# Redesigning a nanobody against a ZPR1-type domain: a walk through the changes

The target was the zinc finger ZPR1-type domain-containing protein from Halobacteria.

Target sequence: MSCSACDSPTIEFVVPEEYREYAPETVTVVSVCTRCLRLEAAEGSDSGTDSDPDPDPEPDPDFSRIGDGFPTRSSRAIPLALAIDRCSSLATNREAIETLLRAVERAGADPLLAIDRLVDDPGVDPSIDLERRRHQLEQLLY

Starting nanobody: DVQLQASGGGSVQAGGSLRLSCVASQNLSGDTLMGWYRQVPGSQRERVALIEDEDIAYAGSVEGRFTISRDNAKNSIYLQMNNLKPEDSAVYYCRAIYDDDYWGQGTQVTVSS

Backbone model:
């Protein structure tokens, strides 16, 4: 599967129930682009129907494909990926972003440091101005 | 360095309206996060409304009564405050966040019963 915006490789993962409201279209399975970090609803995802899950969901998504600065544990990587995607609008997503960044912190990672490393990573070319968003988040939330 | 000048405060009876203005000293891009905050003595500043491009969010206590708007040609944001209540009495501050965090000096709003 490739990113619809920049045609780069993507990583599919299951959004845990506790974060599903933050997923695009509130779907269960999303993809994150390894280059621009855009999040998209993945093919075949449902809207929370209690049917059997897809027989072979990506059992351990490899977030290291984004780069060395991105957290590899799903408990850190998933809320961070959701938070970065919602940085497309700080005004409407402030509360969601704060909740997700605190989830990254509770999982043992520093979300602003991870974002700093992504800003400096030449393999990452975010669809948003991540450097400016990082500064704005620090002022708005911290 | 950006300067923000807030104005439009005053005294009004409950149920009345006021319009606050905030003018920036230079052009701000549309993805500058701007907003209005308010503070009563002895309390922390409370976020009232945020605006970024066309995206807007309100605090629950003012939703439906207050409207934030932006006029990029005038480097200004506004807060239209309708159906004012005594609880809305506070000093109102405008804020802009882009490369740094800028605050206006505030304008007093007083709503009488």
């Amino acid at each position: 599967m490739s990113c619809s915006a920049c045609d780069s490789p993507t990583i599919e993962f299951v959004v845990p129930e506790e974060y599903r409201e933050y997923a695009p279209e509130t779907v269960t399975v999303v993809s994150v682009c390894t280059r621009c970090l855009r999040l998209e609803a993945a093919e075949g995802s449902d809207s929370g129907t209690d049917s059997d899950p897809d027989p072979d969901p990506e059992p351990d998504p490899d977030f290291s494909r984004i780069g060395d600065g991105f957290p590899t544990r799903s408990s850190r990587a998933i809320p961070l990926a959701l938070a970065i995607d919602r940085c497309s609008s700080l005004a409407t997503n402030r509360e969601a972003i704060e909740t997700l960044l605190r989830a990254v912190e509770r999982a043992g990672a520093d979300p602003l440091l991870a974002i700093d490393r992504l800003v400096d990573d030449p393999g990452v070319d975010p669809s948003i101005d991540l450097e400016r968003r990082r500064h704005q988040l620090e002022q708005l939330l911290y | 360095d950006v300067q923000l000048q807030a104005s439009g405060g005053g005294s009004v009876q409950a149920g009345g309206s006021l319009r606050l203005s905030c003018v920036a000293s230079q052009n701000l891009s549309g993805d500058t996060l701007m907003g209005w905050y308010r503070q009563v003595p002895g309390s922390q500043r409370e976020r009232v409304a945020l605006i970024e491009d066309e995206d807007i969010a309100y605090a629950g206590s003012v939703e439906g009564r207050f409207t934030i708007s932006r006029d990029n040609a005038k480097n200004s944001i506004y807060l239209q405050m309708n159906n004012l209540k005594p609880e809305d009495s506070a000093v109102y501050y405008c804020r802009a966040i882009y490369d740094d965090d800028y605050w206006g000096q505030g304008t007093q709003v007083t709503v009488s019963s």

Every structure and every binding outcome described here was computed; nothing was measured at the bench.

## Design 1: R95W

The first change replaced Arg95, in the nanobody's CDR3, with tryptophan; numbering simply counts along the chain. The result was a much poorer predicted binder than the starting design, which stayed the running best. Arg95 had used its side chain to hydrogen-bond to the backbone of the target's Gln139. With Trp95, the model could not place the residue with confidence. A likely reason is that tryptophan, bulky and uncharged, was a poor stand-in for arginine's long, polar side chain.

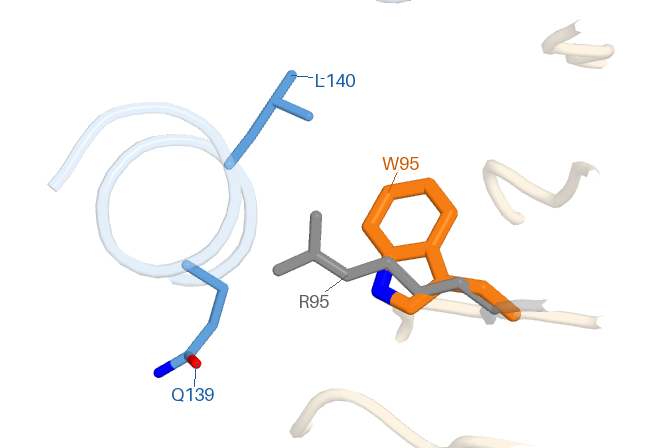
R95W in close-up, with the old side chain in gray, the new one in orange, and the target's Gln139 and Leu140 in blue. Throughout, dashed lines are the polar contacts of just the one model drawn; the text follows the consensus of the predictions, so the two can differ.

## Design 2: T32V + D99Y

Two changes came next: Thr32 in CDR1 became valine, and Asp99 in CDR3 became tyrosine. Together they made a better predicted binder, and this design became the running best. Residue 32 brushed the target's Gln136 both before and after. Asp99 had held no lasting contact, whereas Tyr99 hydrogen-bonded to the target's Asp129 and packed against Glu131, Arg132 and His135. The binder's Tyr98 lost its hydrogen bond to Arg132 along the way. The broad aromatic ring at 99 probably helped by covering more of the target, though the pair was never split.

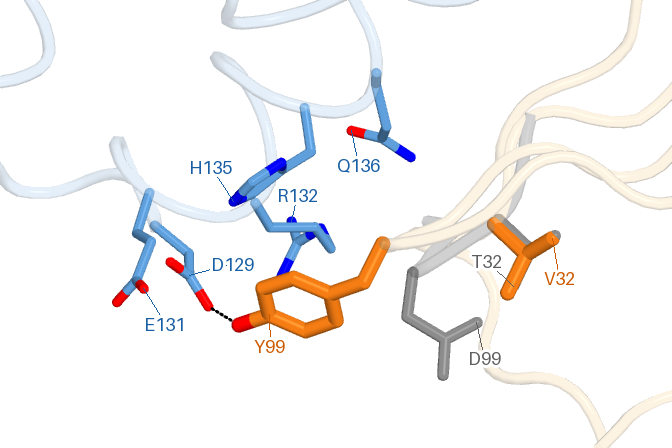
T32V and D99Y beside the target's Asp129, Glu131, Arg132, His135 and Gln136.

## Design 3: D31E + Y98D

Here Asp31 in CDR1 became glutamate and Tyr98 in CDR3 became aspartate. This was again a better predicted binder than the running best, and it took over that place. Glu31 kept two of Asp31's contacts, the salt bridge to the target's Arg132 and a hydrogen bond from its own backbone to Gln136, but it now sat near the like-charged Asp129. Tyr98 had packed on Arg132; Asp98 formed a salt bridge with it, and its backbone hydrogen-bonded to Gln139. Placing a negative charge beside a target arginine plausibly helped, but the two changes cannot be credited separately.

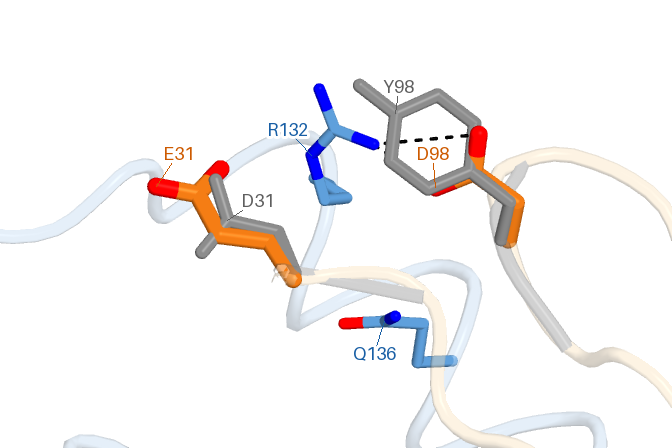
D31E and Y98D beside the target's Arg132 and Gln136.

## Design 4: V32S + D100H

The next pair turned Val32 in CDR1 into serine and Asp100 in CDR3 into histidine. It was a poorer predicted binder, so the running best did not move. Val32 had only grazed the target's Gln136; Ser32 grazed Gln136 and Arg132. Asp100 had lightly touched Gln139, and His100 held nothing steadily. These are small differences, and the contacts do not really explain the drop.

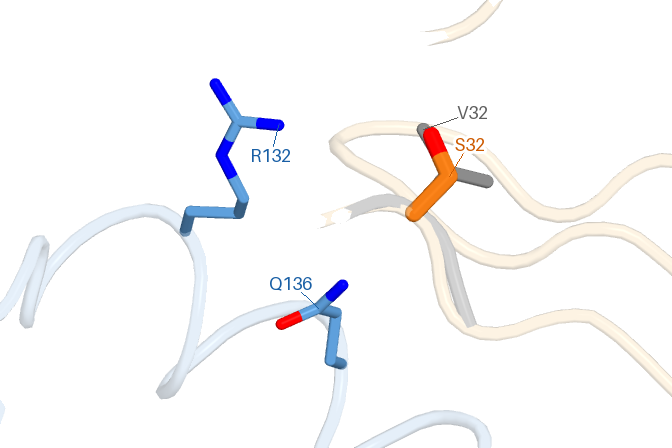
V32S beside the target's Arg132 and Gln136.

## Design 5: A57D

Ala57, in CDR2, was changed to aspartate. The outcome was level: about as good a predicted binder as the running best, which was kept. Ala57 had made slight contact with the target's Ala91 and Thr92. Asp57 packed against Ala91 and gained a salt bridge with Arg94. Meanwhile, the binder's Leu50 lost its packing on Ala91, and Asp55 lost its packing on Thr92. Perhaps the new charge pairing was simply offset by those losses nearby.

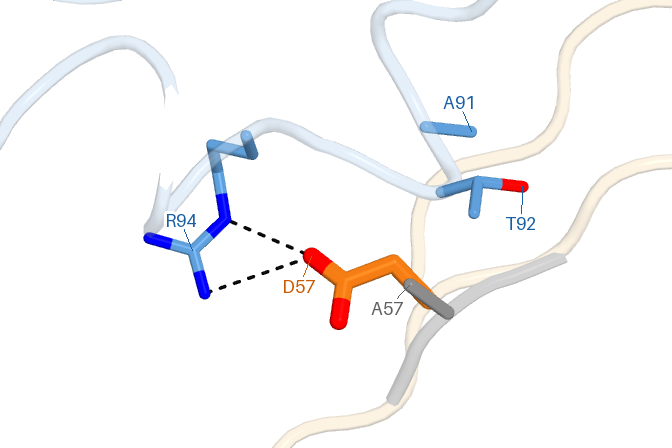
A57D beside the target's Ala91, Thr92 and Arg94.

## Design 6: D55S + Y99D

This design changed Asp55 in CDR2 to serine and Tyr99 in CDR3 to aspartate. It was a much poorer predicted binder and was not carried forward. Ser55 kept the hydrogen bond to the target's Ser89 but lost the packing on Ser89 and Thr92. Tyr99 had packed on Glu131, Arg132 and His135, with its backbone hydrogen-bonded to Gln139; Asp99 merely skimmed Arg132 and His135. Losing the large aromatic side chain may have mattered, although the serine change could have contributed too.

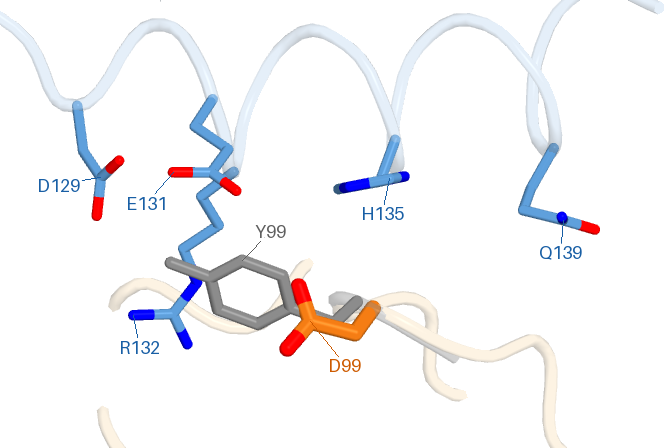
Y99D beside the target's Asp129, Glu131, Arg132, His135 and Gln139.

## Design 7: M34L

Met34, in CDR1, was swapped for leucine. The new design was on a par with the running best as a predicted binder, and the running best stayed. Neither the methionine nor the leucine held any steady contact with the target. Exchanging one greasy side chain for another of similar size, away from the interface, would be expected to matter little.

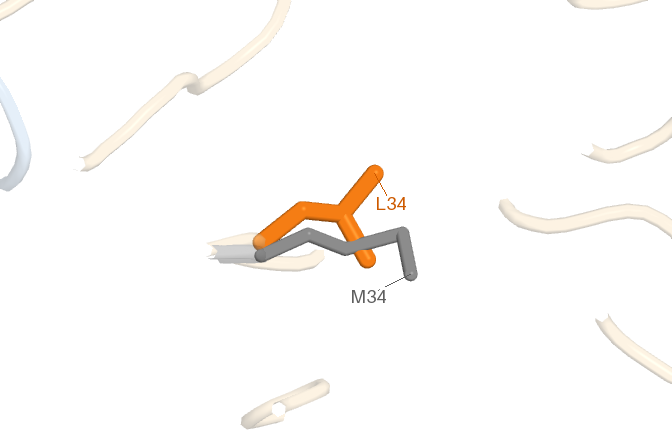
M34L, at a position with no target residue close enough to be drawn.

## Design 8: E52W

Glu52, in CDR2, became tryptophan. That made a much poorer predicted binder, and the running best held. Glu52's side chain had hydrogen-bonded to the backbone of the target's Leu90 and Ala91 and formed a salt bridge with Arg133. Trp52 could not be placed confidently. Tryptophan carries no charge to pair with Arg133 and is far bulkier, which may be why it did not fit in here.

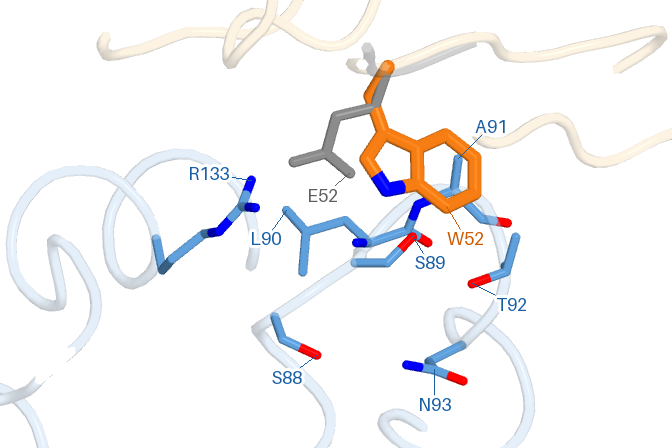
E52W laid onto the earlier design's pose, with the target's Leu90, Ala91 and Arg133 among the residues drawn.

## Design 9: L33Q

Leu33, in CDR1, was changed to glutamine. Again the design was a much poorer predicted binder, and it was set aside. Leu33 had packed against three target residues, Leu90, Ala91 and Leu140. No reliable placement emerged for Gln33. The inference is straightforward: a polar side chain is a poor match for a greasy patch.

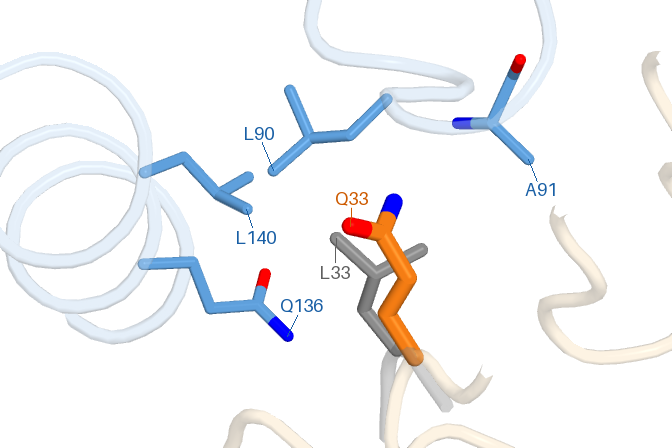
L33Q beside the target's Leu90, Ala91, Gln136 and Leu140.

## Design 10: E52K

Position 52 in CDR2 came up again, this time with glutamate changed to lysine. The result was a much poorer predicted binder than the running best, which remained in place. The starting contacts were those already described: hydrogen bonds to the backbone of the target's Leu90 and Ala91, and a salt bridge with Arg133. Lys52 had no trustworthy pose. Its positive charge would be expected to repel Arg133 rather than pair with it.

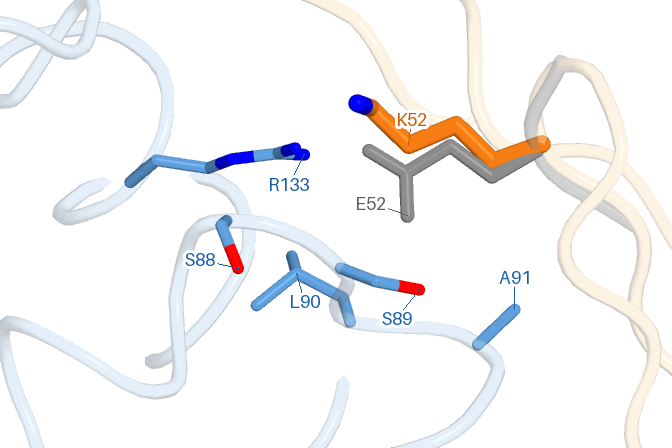
E52K laid onto the earlier design's pose, with the target's Leu90, Ala91 and Arg133 among the residues drawn.

## Design 11: E52L + A57D

Two CDR2 changes were combined: Glu52 to leucine and Ala57 to aspartate. As a predicted binder, the design was about equal to the running best, which was retained. Leu52 gave up Glu52's polar contacts for light touches on the target's Leu90, Arg133 and Gln136, while Asp57 packed on Ala91. Elsewhere in the binder, Asp55 gained hydrogen bonds to the backbone of Leu90 and Ala91, Glu31 moved its salt bridge from Arg132 to Arg133, and Leu33 lost its packing on Ala91. Neighboring acids may have made up for the one removed at 52.

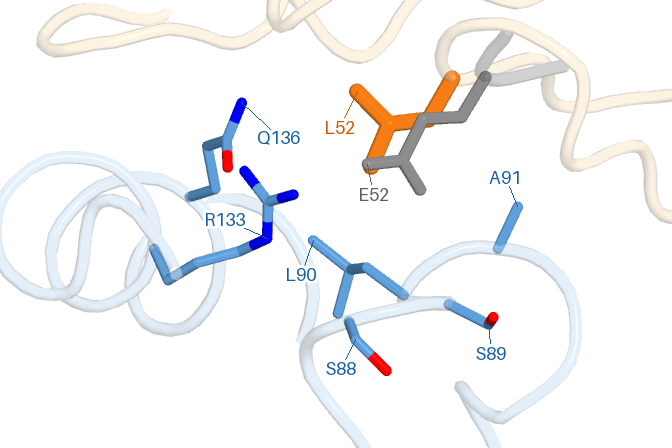
E52L, with the target's Leu90, Ala91, Arg133 and Gln136 among the residues drawn.

## Design 12: S29G

Ser29, in CDR1, became glycine. This was a predicted binder of about the same quality, and the running best was unchanged. Ser29 had made only faint contact with the target's Arg132, and Gly29 made none that lasted. The binder's Glu31 also no longer sat close to the like-charged Asp129. So little contact was at stake that a level result is unsurprising.

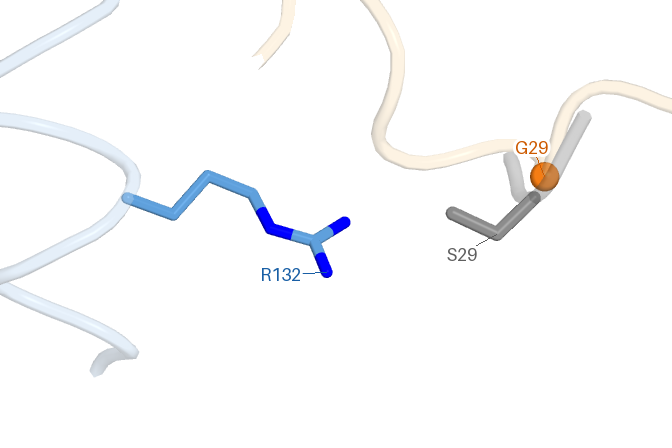
S29G beside the target's Arg132.

## Design 13: R95H + D98S

In CDR3, Arg95 became histidine and Asp98 became serine. Together they gave a much poorer predicted binder, and neither was kept. His95 lost the hydrogen bond to the backbone of the target's Gln139. Ser98 lost both the salt bridge with Arg132 and the backbone hydrogen bond to Gln139, leaving light touches on Arg132, His135 and Gln136. Tyr99's backbone gained a hydrogen bond to His135, but its packing there went, as did Ile97's on Leu140 and Glu52's bond to the backbone of Ala91. Losing two charged side chains at once probably hurt, in proportions unknown.

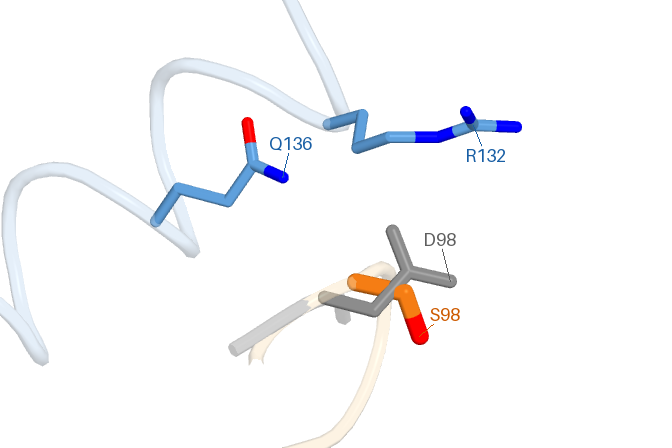
D98S beside the target's Arg132 and Gln136.

## Design 14: D98L

Asp98 in CDR3 was now changed alone, to leucine. The design was a poorer predicted binder, so the running best stood. Leu98 lost the salt bridge with the target's Arg132 and the backbone hydrogen bond to Gln139, keeping only slight contact with Arg132 and Gln136. The binder's Tyr99 also stopped packing on Glu131. With a single change, the reading is cleaner: a greasy side chain cannot answer the arginine's charge.

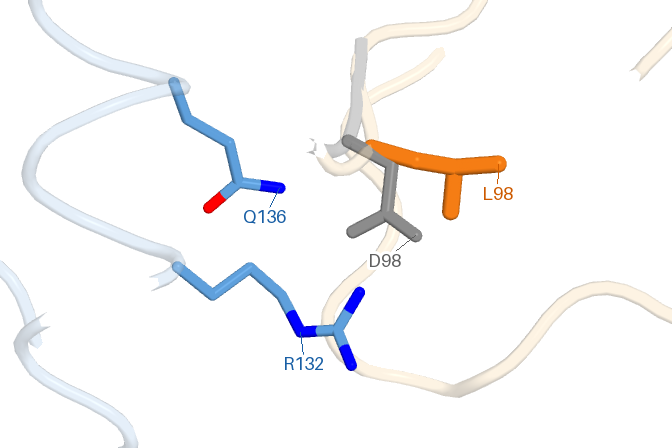
D98L beside the target's Arg132 and Gln136.

## Design 15: L50I + I56D

Both changes here fell in CDR2: Leu50 to isoleucine and Ile56 to aspartate. They produced a much poorer predicted binder, and the running best was kept. Ile50 still packed on the target's Ala91, and Asp56 traded a light touch on Thr92 for one on Ala91. Ser29 gained a hydrogen bond to Arg132, Asp98 packed on Arg132, and Tyr99 packed on Asp129. Against that, Leu33 lost its packing on Leu90 and Ala91, and Asp55 lost its packing on Thr92. The weakened greasy contact around Leu33 may be part of the story, but neither change was tested alone.

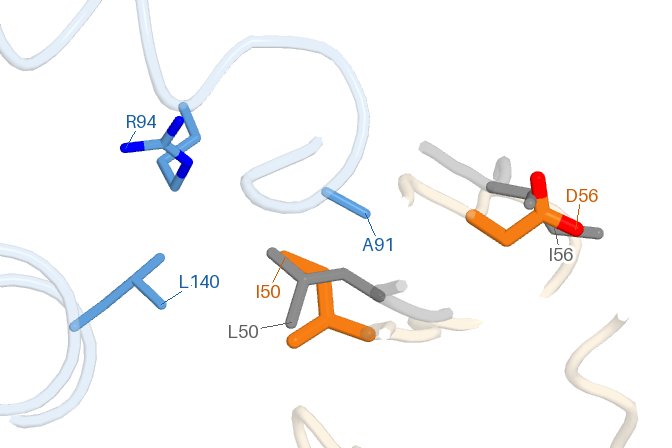
L50I and I56D beside the target's Ala91, Arg94 and Leu140.

## Design 16: L33W + D98K

This pair changed Leu33 in CDR1 to tryptophan and Asp98 in CDR3 to lysine. It was a much poorer predicted binder than the running best, which stayed. Leu33 had packed on the target's Leu90, Ala91 and Leu140, and Asp98 had paired with Arg132. Neither new side chain could be positioned with confidence. Lysine would put a positive charge facing Arg132, and tryptophan may be too large for leucine's place; the pair does not say which mattered more.

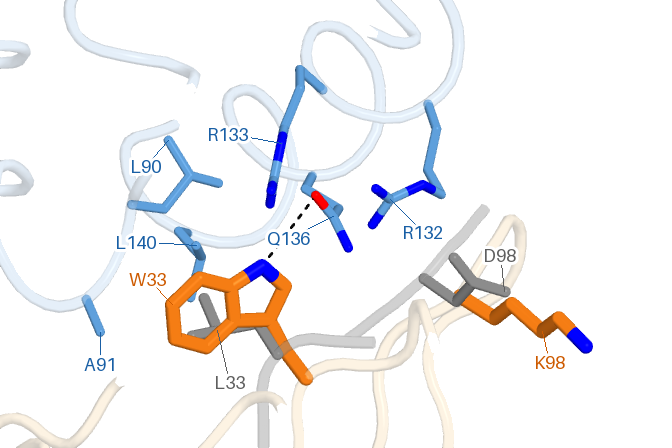
L33W and D98K, with the target's Leu90, Ala91, Arg132 and Leu140 among the residues drawn.

## Design 17: V32N + D98T

Val32 in CDR1 became asparagine, and Asp98 in CDR3 became threonine. The combination was a much poorer predicted binder and went no further. Asn32 did gain a hydrogen bond to the target's Arg132. Thr98, however, lost the salt bridge with Arg132 and the backbone bond to Gln139, while Glu31 lost its own salt bridge with Arg132 and Tyr99 its packing on Glu131. One neutral hydrogen bond probably did not repay the lost charge pairing.

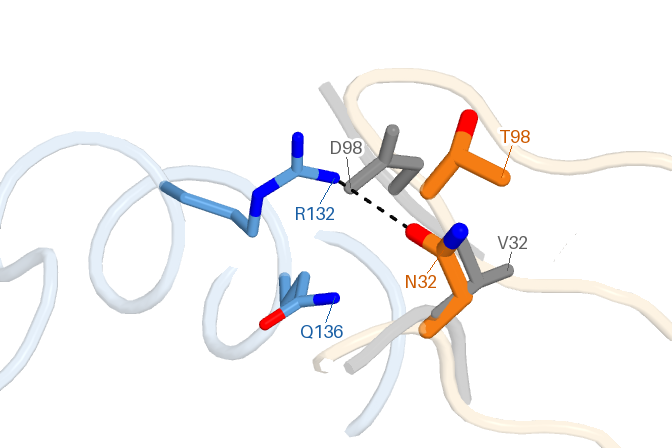
V32N and D98T beside the target's Arg132 and Gln136.

## Design 18: E52Q

Glu52 in CDR2 was changed to glutamine. This was a better predicted binder, and it became the running best. Gln52 kept a side-chain hydrogen bond to the backbone of the target's Leu90 and packed on that residue, but gave up the bond to Ala91's backbone and the salt bridge with Arg133. The binder's Glu31 then formed a salt bridge with Arg133 instead. Glutamine is close to glutamate in size and still polar, so it could plausibly keep the useful bond while Glu31 supplied the charge.

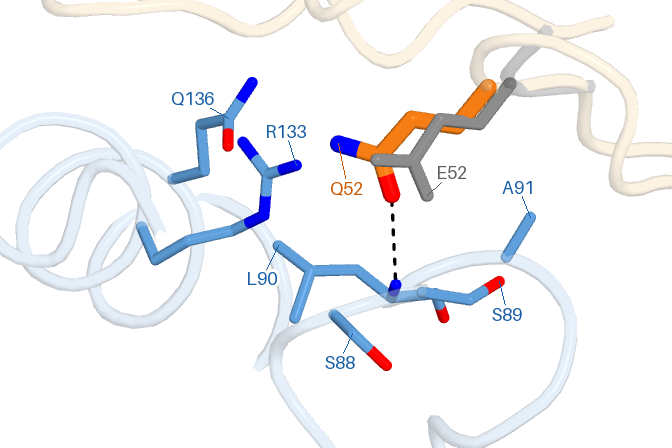
E52Q, with the target's Leu90, Ala91, Arg133 and Gln136 among the residues drawn.

## What this target wants from a binder

The overall best was the E52Q design, which also carried D31E, T32V, Y98D and D99Y. It was a much better predicted binder than the starting nanobody.

Final nanobody: DVQLQASGGGSVQAGGSLRLSCVASQNLSGEVLMGWYRQVPGSQRERVALIQDEDIAYAGSVEGRFTISRDNAKNSIYLQMNNLKPEDSAVYYCRAIDYDDYWGQGTQVTVSS

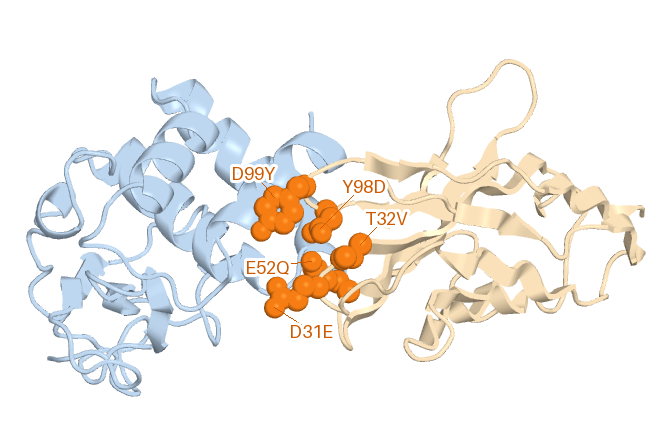
The whole final complex, with the target in pale blue, the binder in pale orange, and the side chains that differ from the start as orange spheres.

The predictions favored a greasy center ringed by charged and polar contacts. At 33, they favored leucine against the target's Leu90, Ala91 and Leu140; glutamine failed alone, and tryptophan failed in a pair. At 98, they favored aspartate facing Arg132. Leucine alone was poorer there, and serine, threonine and lysine all sat in poorer pairs. Glutamate at 31 offered a second acid for Arg132 or Arg133, though it arrived together with Asp98.

At 99, a large aromatic was favored over aspartate, with the caution that both comparisons involved a second change. At 95, arginine was favored for its bond to Gln139's backbone; tryptophan did badly alone, and histidine did so in a pair. At 52, glutamine did best, glutamate was workable, and leucine held level alongside A57D, while tryptophan and lysine were best avoided.

Positions 29, 34 and 57 tolerated the changes tried. Asp55 and Leu50 made useful-looking contacts but were only changed in pairs, so their own weight remains open. Above all, the predictions advise against placing positive charge near Arg132 and Arg133, or polar side chains in the greasy center.